# Exploring a nanobody interface with a DUF1499 protein

The target was a DUF1499 domain-containing protein from the Bacteroidota/Chlorobiota group, possibly a single domain of it. The site spanned a loop near the N-terminus, a strand with its adjoining loops, and one face of the C-terminal helix.

Target sequence: MQLSSCFQLILFTMISVTSGPGSAHEAPGQNPNPLEPCPGTPNCHIAEIAFSERPELVFDKLVQALRSTGAESVSPEPGRLYVAAVYKIPLFGYRDDVTAQVVSGENGETTLFIRSASRVGHSDLGVNQRRVKRILNTLQKL

Starting nanobody: QVQLVESGGGLVQPGRSLRLSCAASGYDFDWNAHAWYRQAPGKQRELVASIFSDTFTLYADSVKGRFTISRDNGKNTVYLQMNSLKPEDTAVYYCNVQAPRYWGQGTQVTVSS

Modelled complex:
Amino acid sequence: MQLSSCFQLILFTMISVTSGPGSAHEAPGQNPNPLEPCPGTPNCHIAEIAFSERPELVFDKLVQALRSTGAESVSPEPGRLYVAAVYKIPLFGYRDDVTAQVVSGENGETTLFIRSASRVGHSDLGVNQRRVKRILNTLQKL
Amino acid sequence: QVQLVESGGGLVQPGRSLRLSCAASGYDFDWNAHAWYRQAPGKQRELVASIFSDTFTLYADSVKGRFTISRDNGKNTVYLQMNSLKPEDTAVYYCNVQAPRYWGQGTQVTVSS
Repeated sequence: MQLSSCFQLILFTMISVTSGPGSAHEAPGQNPNPLEPCPGTPNCHIAEIAFSERPELVFDKLVQALRSTGAESVSPEPGRLYVAAVYKIPLFGYRDDVTAQVVSGENGETTLFIRSASRVGHSDLGVNQRRVKRILNTLQKL
Repeated sequence: QVQLVESGGGLVQPGRSLRLSCAASGYDFDWNAHAWYRQAPGKQRELVASIFSDTFTLYADSVKGRFTISRDNGKNTVYLQMNSLKPEDTAVYYCNVQAPRYWGQGTQVTVSS
């Protein structure tokens, strides 16, 4: 009687093990990105980064990094751990917008969501991607 | 379709080293954040290291100074160099990409005398 049940459990377990080695699958319980998605144009970049630090500390460092990387304005909403910043491009007075939000996840994980996008045009020669990199590099030094 | 394939796990003695690799495809590797997580028996999955681009890296306190996360954009691969391994590092190690959020199947690391 027990042998028959054990064989069926082994078979089901082995079938489960054969489902897609090397394939990626979505992680359960991850927070959705609260920021407006990018429209698919090169002049918008969106990223999310996992941190081991507390959400409030990551947010404080983010605000300081935005101020240190030449934002023309920085508008934090601390109650939401949200911040908006504007970067003025010297040529022709164009402006790029950065929005970011820090979210507390399961098990005390912290996720930083950040979006950098030009207000107009289509191409940015990688400016928005490089801005996100510069902000994060500044943040990690604080 | 997103694929994340971990390799390089195994059984090693304390004090030895292992290098994990995560080969990735099916998404924009270059400007995405990646991470290594681990899960020991009876414990919750925890962040080990995070990387964005080639210059932003972050480590859990328990691995600082012993582990190094890196990436090779030419090979679409993320690495975890694990030096001075301890029995407490025994876990399944998972490669993770943050956007889109996907996990590999994991590779077992066992540190035992």

Residues are numbered sequentially along each chain, without an antibody numbering scheme. All structures and binding outcomes here were computed, not measured. Each candidate was built on, and compared with, the best design so far, called the incumbent.

## 1. Arg101 in CDR3

The first candidate had leucine in place of Arg101, which lay against the target's Gln30 and formed a salt bridge with its Glu48. The change was predicted to be strongly deleterious. No reliable binding pose emerged, possibly because leucine could not pair with the glutamate's charge.

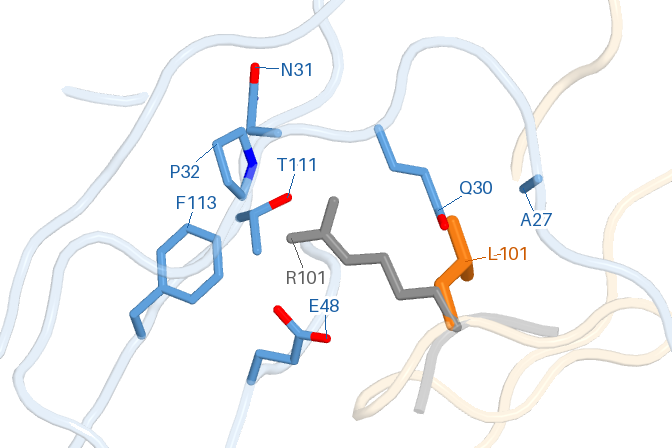
Leucine at 101 (orange) and the old arginine (gray), overlaid on the incumbent's pose near target residues Gln30 and Glu48 (blue). These views use one predicted model apiece and draw its polar contacts as dashes; the description keeps to bonds found in a majority of the models.

## 2. Asp54 in CDR2

Glutamate went in place of Asp54, the salt-bridge partner of the target's Lys133. This candidate ranked far lower. Glu54 found no consistent partner, and despite small gains elsewhere, the binder's Phe52 and Ser53 lost contacts with the helix. The same charge, one carbon farther out, apparently did not fit.

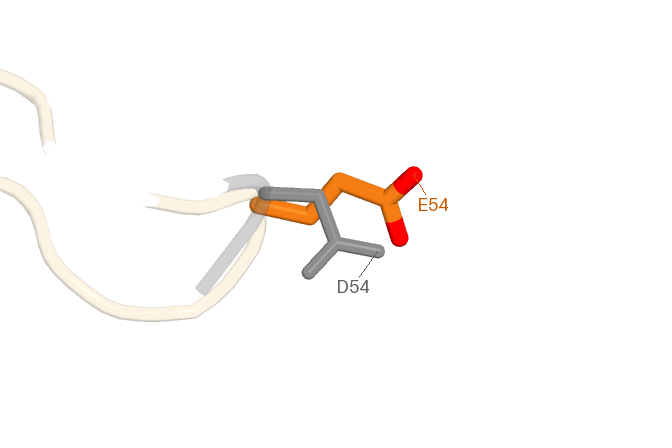
Glutamate in place of Asp54, with the old binder overlaid on the new pose and no target residue near enough to draw.

## 3. Trp31 in CDR1

Glutamine was tried in place of Trp31, whose rings rested on the target's His45, Gln129 and Lys133. The change was expected to reduce affinity. Gln31 kept only a hydrogen bond to Gln129, probably a poor exchange for broad packing across strand and helix.

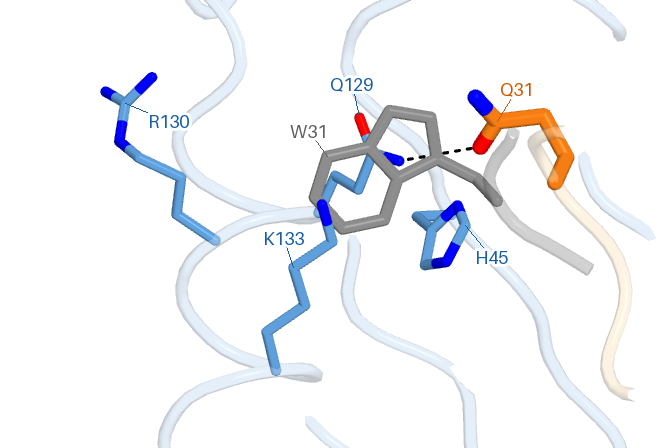
Glutamine in place of Trp31, beside target His45, Gln129 and Lys133.

## 4. Arg101 in CDR3

Aspartate in place of Arg101 reversed the charge facing the target's Gln30 and Glu48. The candidate ranked far below the incumbent, and its pose was uncertain. Besides removing the salt bridge, it may have set two acids against each other.

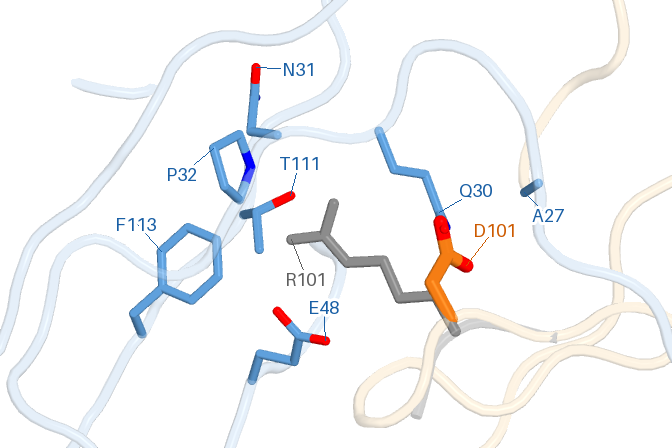
Aspartate in place of Arg101, overlaid on the incumbent's pose near target Gln30 and Glu48.

## 5. Trp31 in CDR1

Aspartate in place of Trp31 put an acid where the rings had met the target's His45, Gln129 and Lys133. This was predicted to be deleterious. Asp31 hydrogen-bonded to Gln129 but made no salt bridge with Lys133, and seemed too small to replace the lost surface.

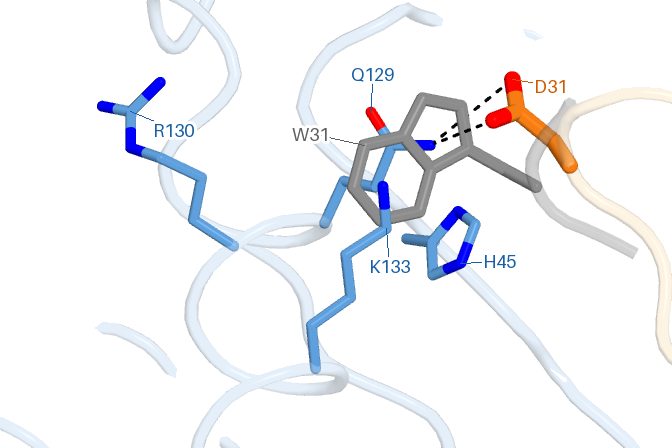
Aspartate in place of Trp31, with target His45, Gln129 and Lys133.

## 6. Phe56 in CDR2

This candidate carried tryptophan in place of Phe56, which nestled among the target's Ile49, Phe51, Leu136 and Gln140. It ranked much lower and could not be docked with confidence. The largely hydrophobic patch may have been unable to accommodate a different, bulkier ring.

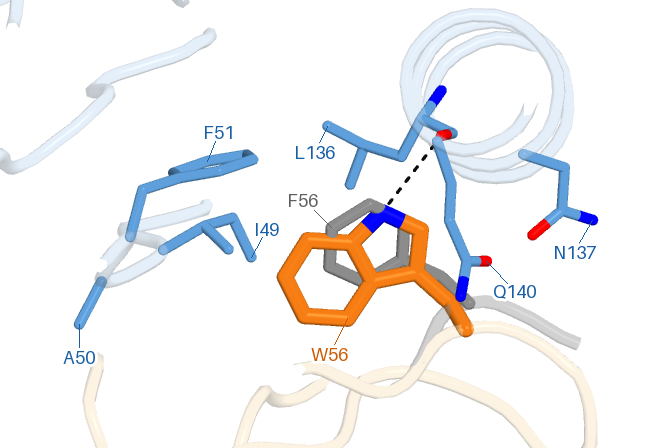
Tryptophan in place of Phe56, with target Ile49, Phe51, Leu136 and Gln140.

## 7. Ser53 in CDR2

Aspartate was put in place of Ser53, which touched the target's Lys133. The change was expected to reduce affinity sharply. Asp53 did form a salt bridge with Lys133, but the binder's Trp31 lost that lysine and its Phe52 lost Val132. A second acid beside Asp54 perhaps disturbed packing worth more than the new ion pair.

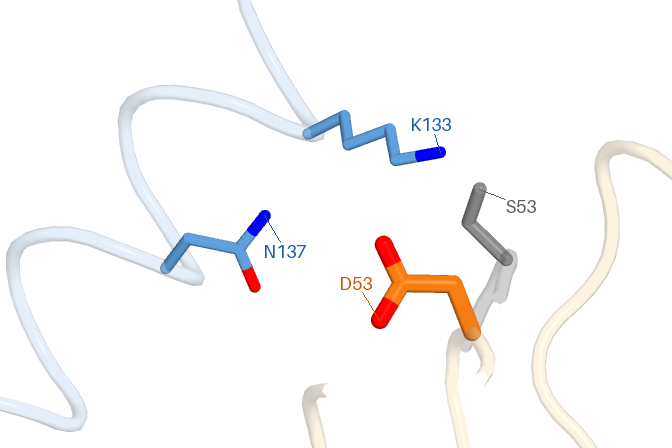
Aspartate in place of Ser53, near target Lys133 and Asn137.

## 8. Trp31 in CDR1

Leucine in place of Trp31 offered a smaller hydrophobic group to the target's His45, Gln129 and Lys133. It was predicted to be strongly deleterious. Leu31 reached only Gln129, and, as with glutamine and aspartate here, the binder's Ser53 came away from Lys133. Tryptophan's breadth therefore seemed to matter more than hydrophobicity alone.

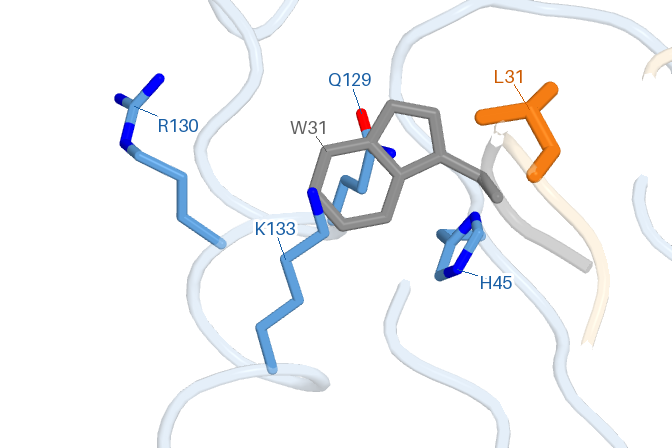
Leucine in place of Trp31, alongside target His45, Gln129 and Lys133.

## 9. Tyr102 in CDR3

Serine went in place of Tyr102, which lay along the target's Ala24, His25 and Glu26. The candidate ranked lower. Ser102 made no lasting contact, the binder's Val2 and Leu4 left Ala24, and its Trp103 lost a backbone hydrogen bond to His25. So small a side chain may have left the target's loop poorly supported.

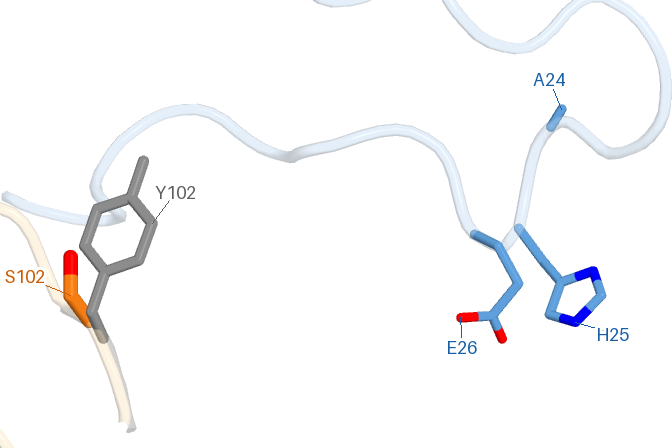
Serine in place of Tyr102, by target Ala24, His25 and Glu26.

## 10. Arg101 in CDR3

Threonine in place of Arg101 presented a short polar group to the target's Gln30 and Glu48. A large reduction in affinity was expected, and no dependable pose was found. Hydrophobic, acidic and polar replacements had now fared alike, suggesting a need for arginine's reach and positive charge.

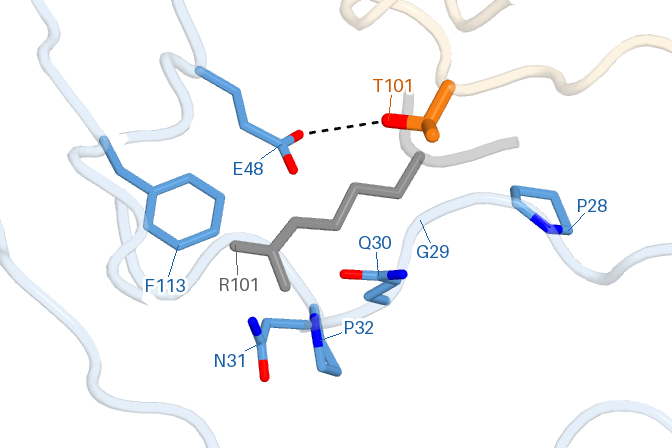
Threonine in place of Arg101, with target Gln30 and Glu48.

## 11. Phe52 in CDR2

Tyrosine was tried in place of Phe52, which contacted the target's Ile49, Val132, Lys133 and Leu136. The change was predicted to be beneficial, and this candidate became the incumbent. Tyr52 kept those contacts, reached Ala47 and hydrogen-bonded to His45. The likely advantage was a hydroxyl that found a partner without displacing the ring.

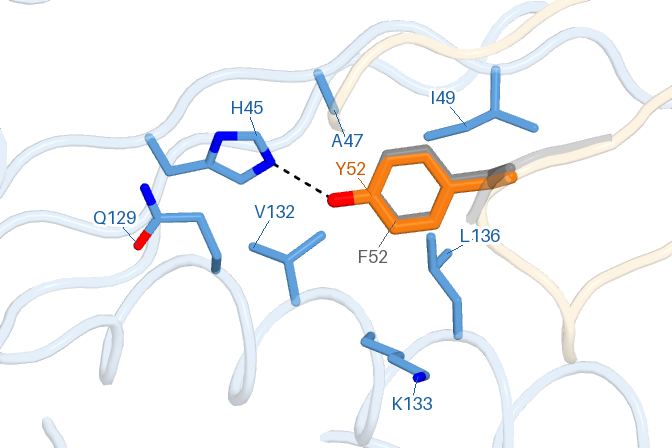
Tyrosine in place of Phe52, among target His45, Ala47, Ile49, Val132, Lys133 and Leu136.

## 12. Asn96 in CDR3

On the Tyr52 incumbent, phenylalanine went in place of Asn96, which only grazed the target's Gln30. This candidate ranked lower. Phe96 gained no stable contact, while the binder's Tyr102 lost Glu26 and its Trp103 lost His25 and Ala27. The added bulk may have shifted these neighbours off the target's loop.

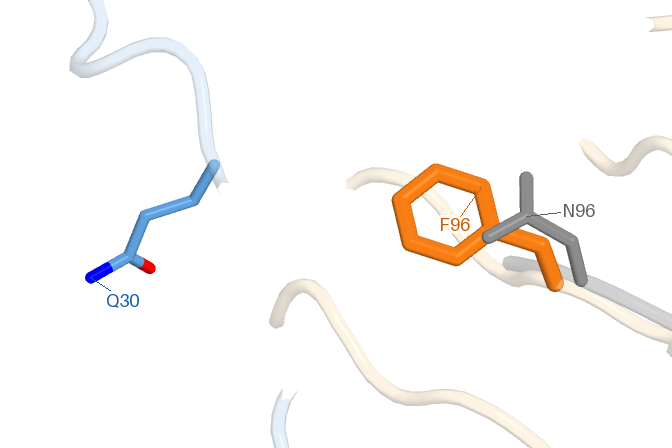
Phenylalanine in place of Asn96, near target Gln30.

## 13. Tyr102 in CDR3

Valine in place of Tyr102 removed the ring lying against the target's Ala24, His25 and Glu26. The change was predicted to be neutral, and the incumbent stayed. Val102 merely brushed His25, and the binder's Trp103 again lost its backbone hydrogen bond, so neither ring nor bond appeared essential. Unlike serine, valine cost no framework contacts with Ala24, which might explain the difference.

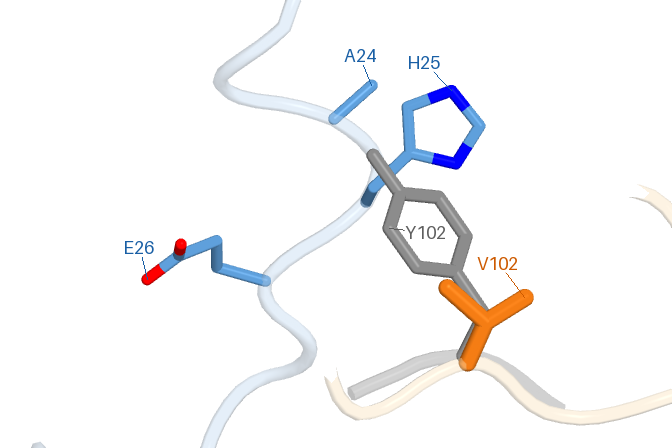
Valine in place of Tyr102, by target Ala24, His25 and Glu26.

## 14. Gln98 in CDR3

Phenylalanine was placed at the position of Gln98, which rested against the target's Glu48. This was expected to reduce affinity. Phe98 touched both Glu48 and Ala50, but the binder's Leu47 lost the target's Phe51 and Ser52. The local gain probably came at the cost of framework packing.

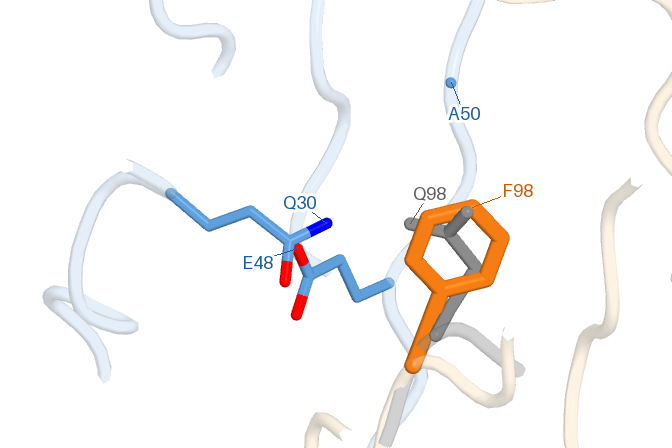
Phenylalanine in place of Gln98, with target Gln30, Glu48 and Ala50.

## 15. Leu58 in CDR2

This candidate had serine in place of Leu58, which leaned on the target's Phe51. It ranked higher and became the incumbent, carrying Tyr52 forward with Ser58. The serine hydrogen-bonded to the target's Glu53, and new hydrogen bonds ran from the binder's Tyr37 to Glu109 and from its Arg45 backbone to Asn107. A smaller, polar residue may have let the framework settle closer.

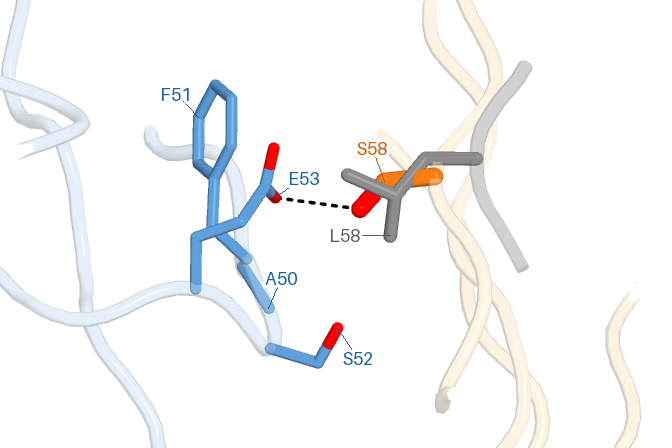
Serine in place of Leu58, near target Phe51, Ser52 and Glu53.

## 16. Phe56 in CDR2

Arginine in place of Phe56 brought a charge to the target's Ile49, Phe51, Leu136 and Gln140. The change was predicted to be highly deleterious, and the pose became unreliable. Together with the tryptophan result, this suggested that the patch needed a nonpolar group of about phenylalanine's size.

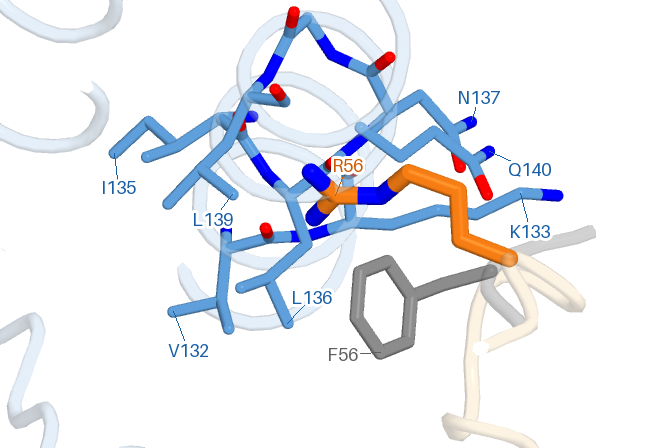
Arginine in place of Phe56, overlaid on the incumbent's pose near target Leu136, Asn137 and Gln140.

## 17. Ala99 in CDR3

Threonine went in place of Ala99, which scarcely touched the target's Glu48. The candidate ranked level with the incumbent and was not kept. Thr99 only skimmed Ala47 and Glu48, with minor gains and losses elsewhere, as might be expected at an interface's edge.

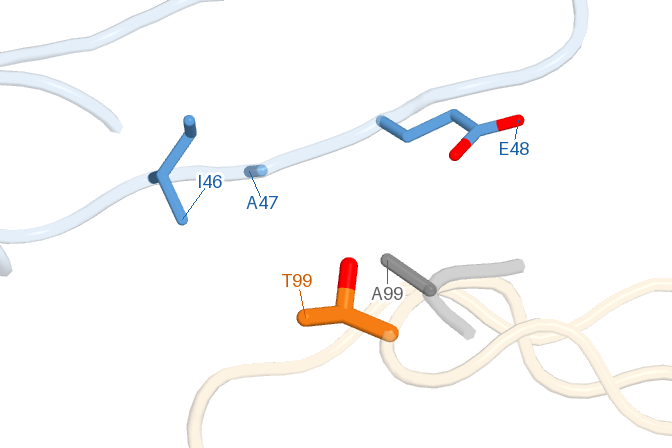
Threonine in place of Ala99, beside target Ile46, Ala47 and Glu48.

## What the predictions favored

The best design was candidate 15, with tyrosine in place of Phe52 and serine in place of Leu58. It ranked far higher than the starting nanobody, and its interface was modelled with confidence.

Final sequence: QVQLVESGGGLVQPGRSLRLSCAASGYDFDWNAHAWYRQAPGKQRELVASIYSDTFTSYADSVKGRFTISRDNGKNTVYLQMNSLKPEDTAVYYCNVQAPRYWGQGTQVTVSS

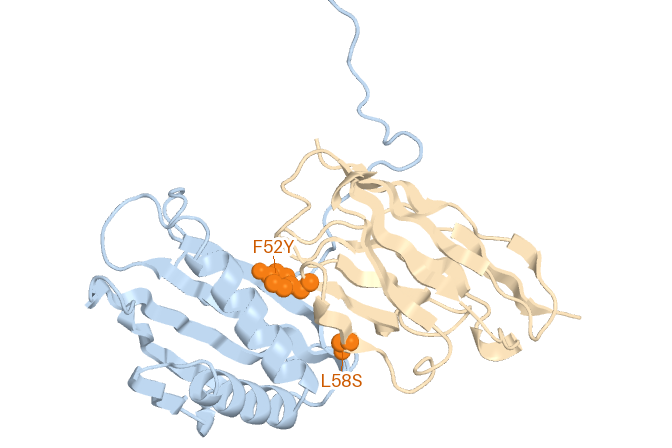
The final complex, with the target pale blue, the binder pale orange and the changed side chains as orange spheres.

The predictions favored an aromatic core against the target's strand and helix. Binder position 56 preferred phenylalanine on the patch around Ile49, Phe51 and Leu136. Position 52 preferred tyrosine, whose hydroxyl reached His45, and position 31 preferred the broad tryptophan against Gln129 and Lys133.

Around that core, they favored precisely placed polar groups on the binder: arginine at 101 for the target's Glu48, aspartate at 54 for Lys133, and serine at 58 for Glu53. Position 99 tolerated threonine, and position 102 tolerated valine but not serine.

The changes to avoid were shrinking the binder's Trp31, removing Arg101's charge, lengthening Asp54, adding an acid at 53, enlarging or charging Phe56, and putting phenylalanine at 96 or 98. A new contact tended to help predicted binding only when the surrounding packing survived.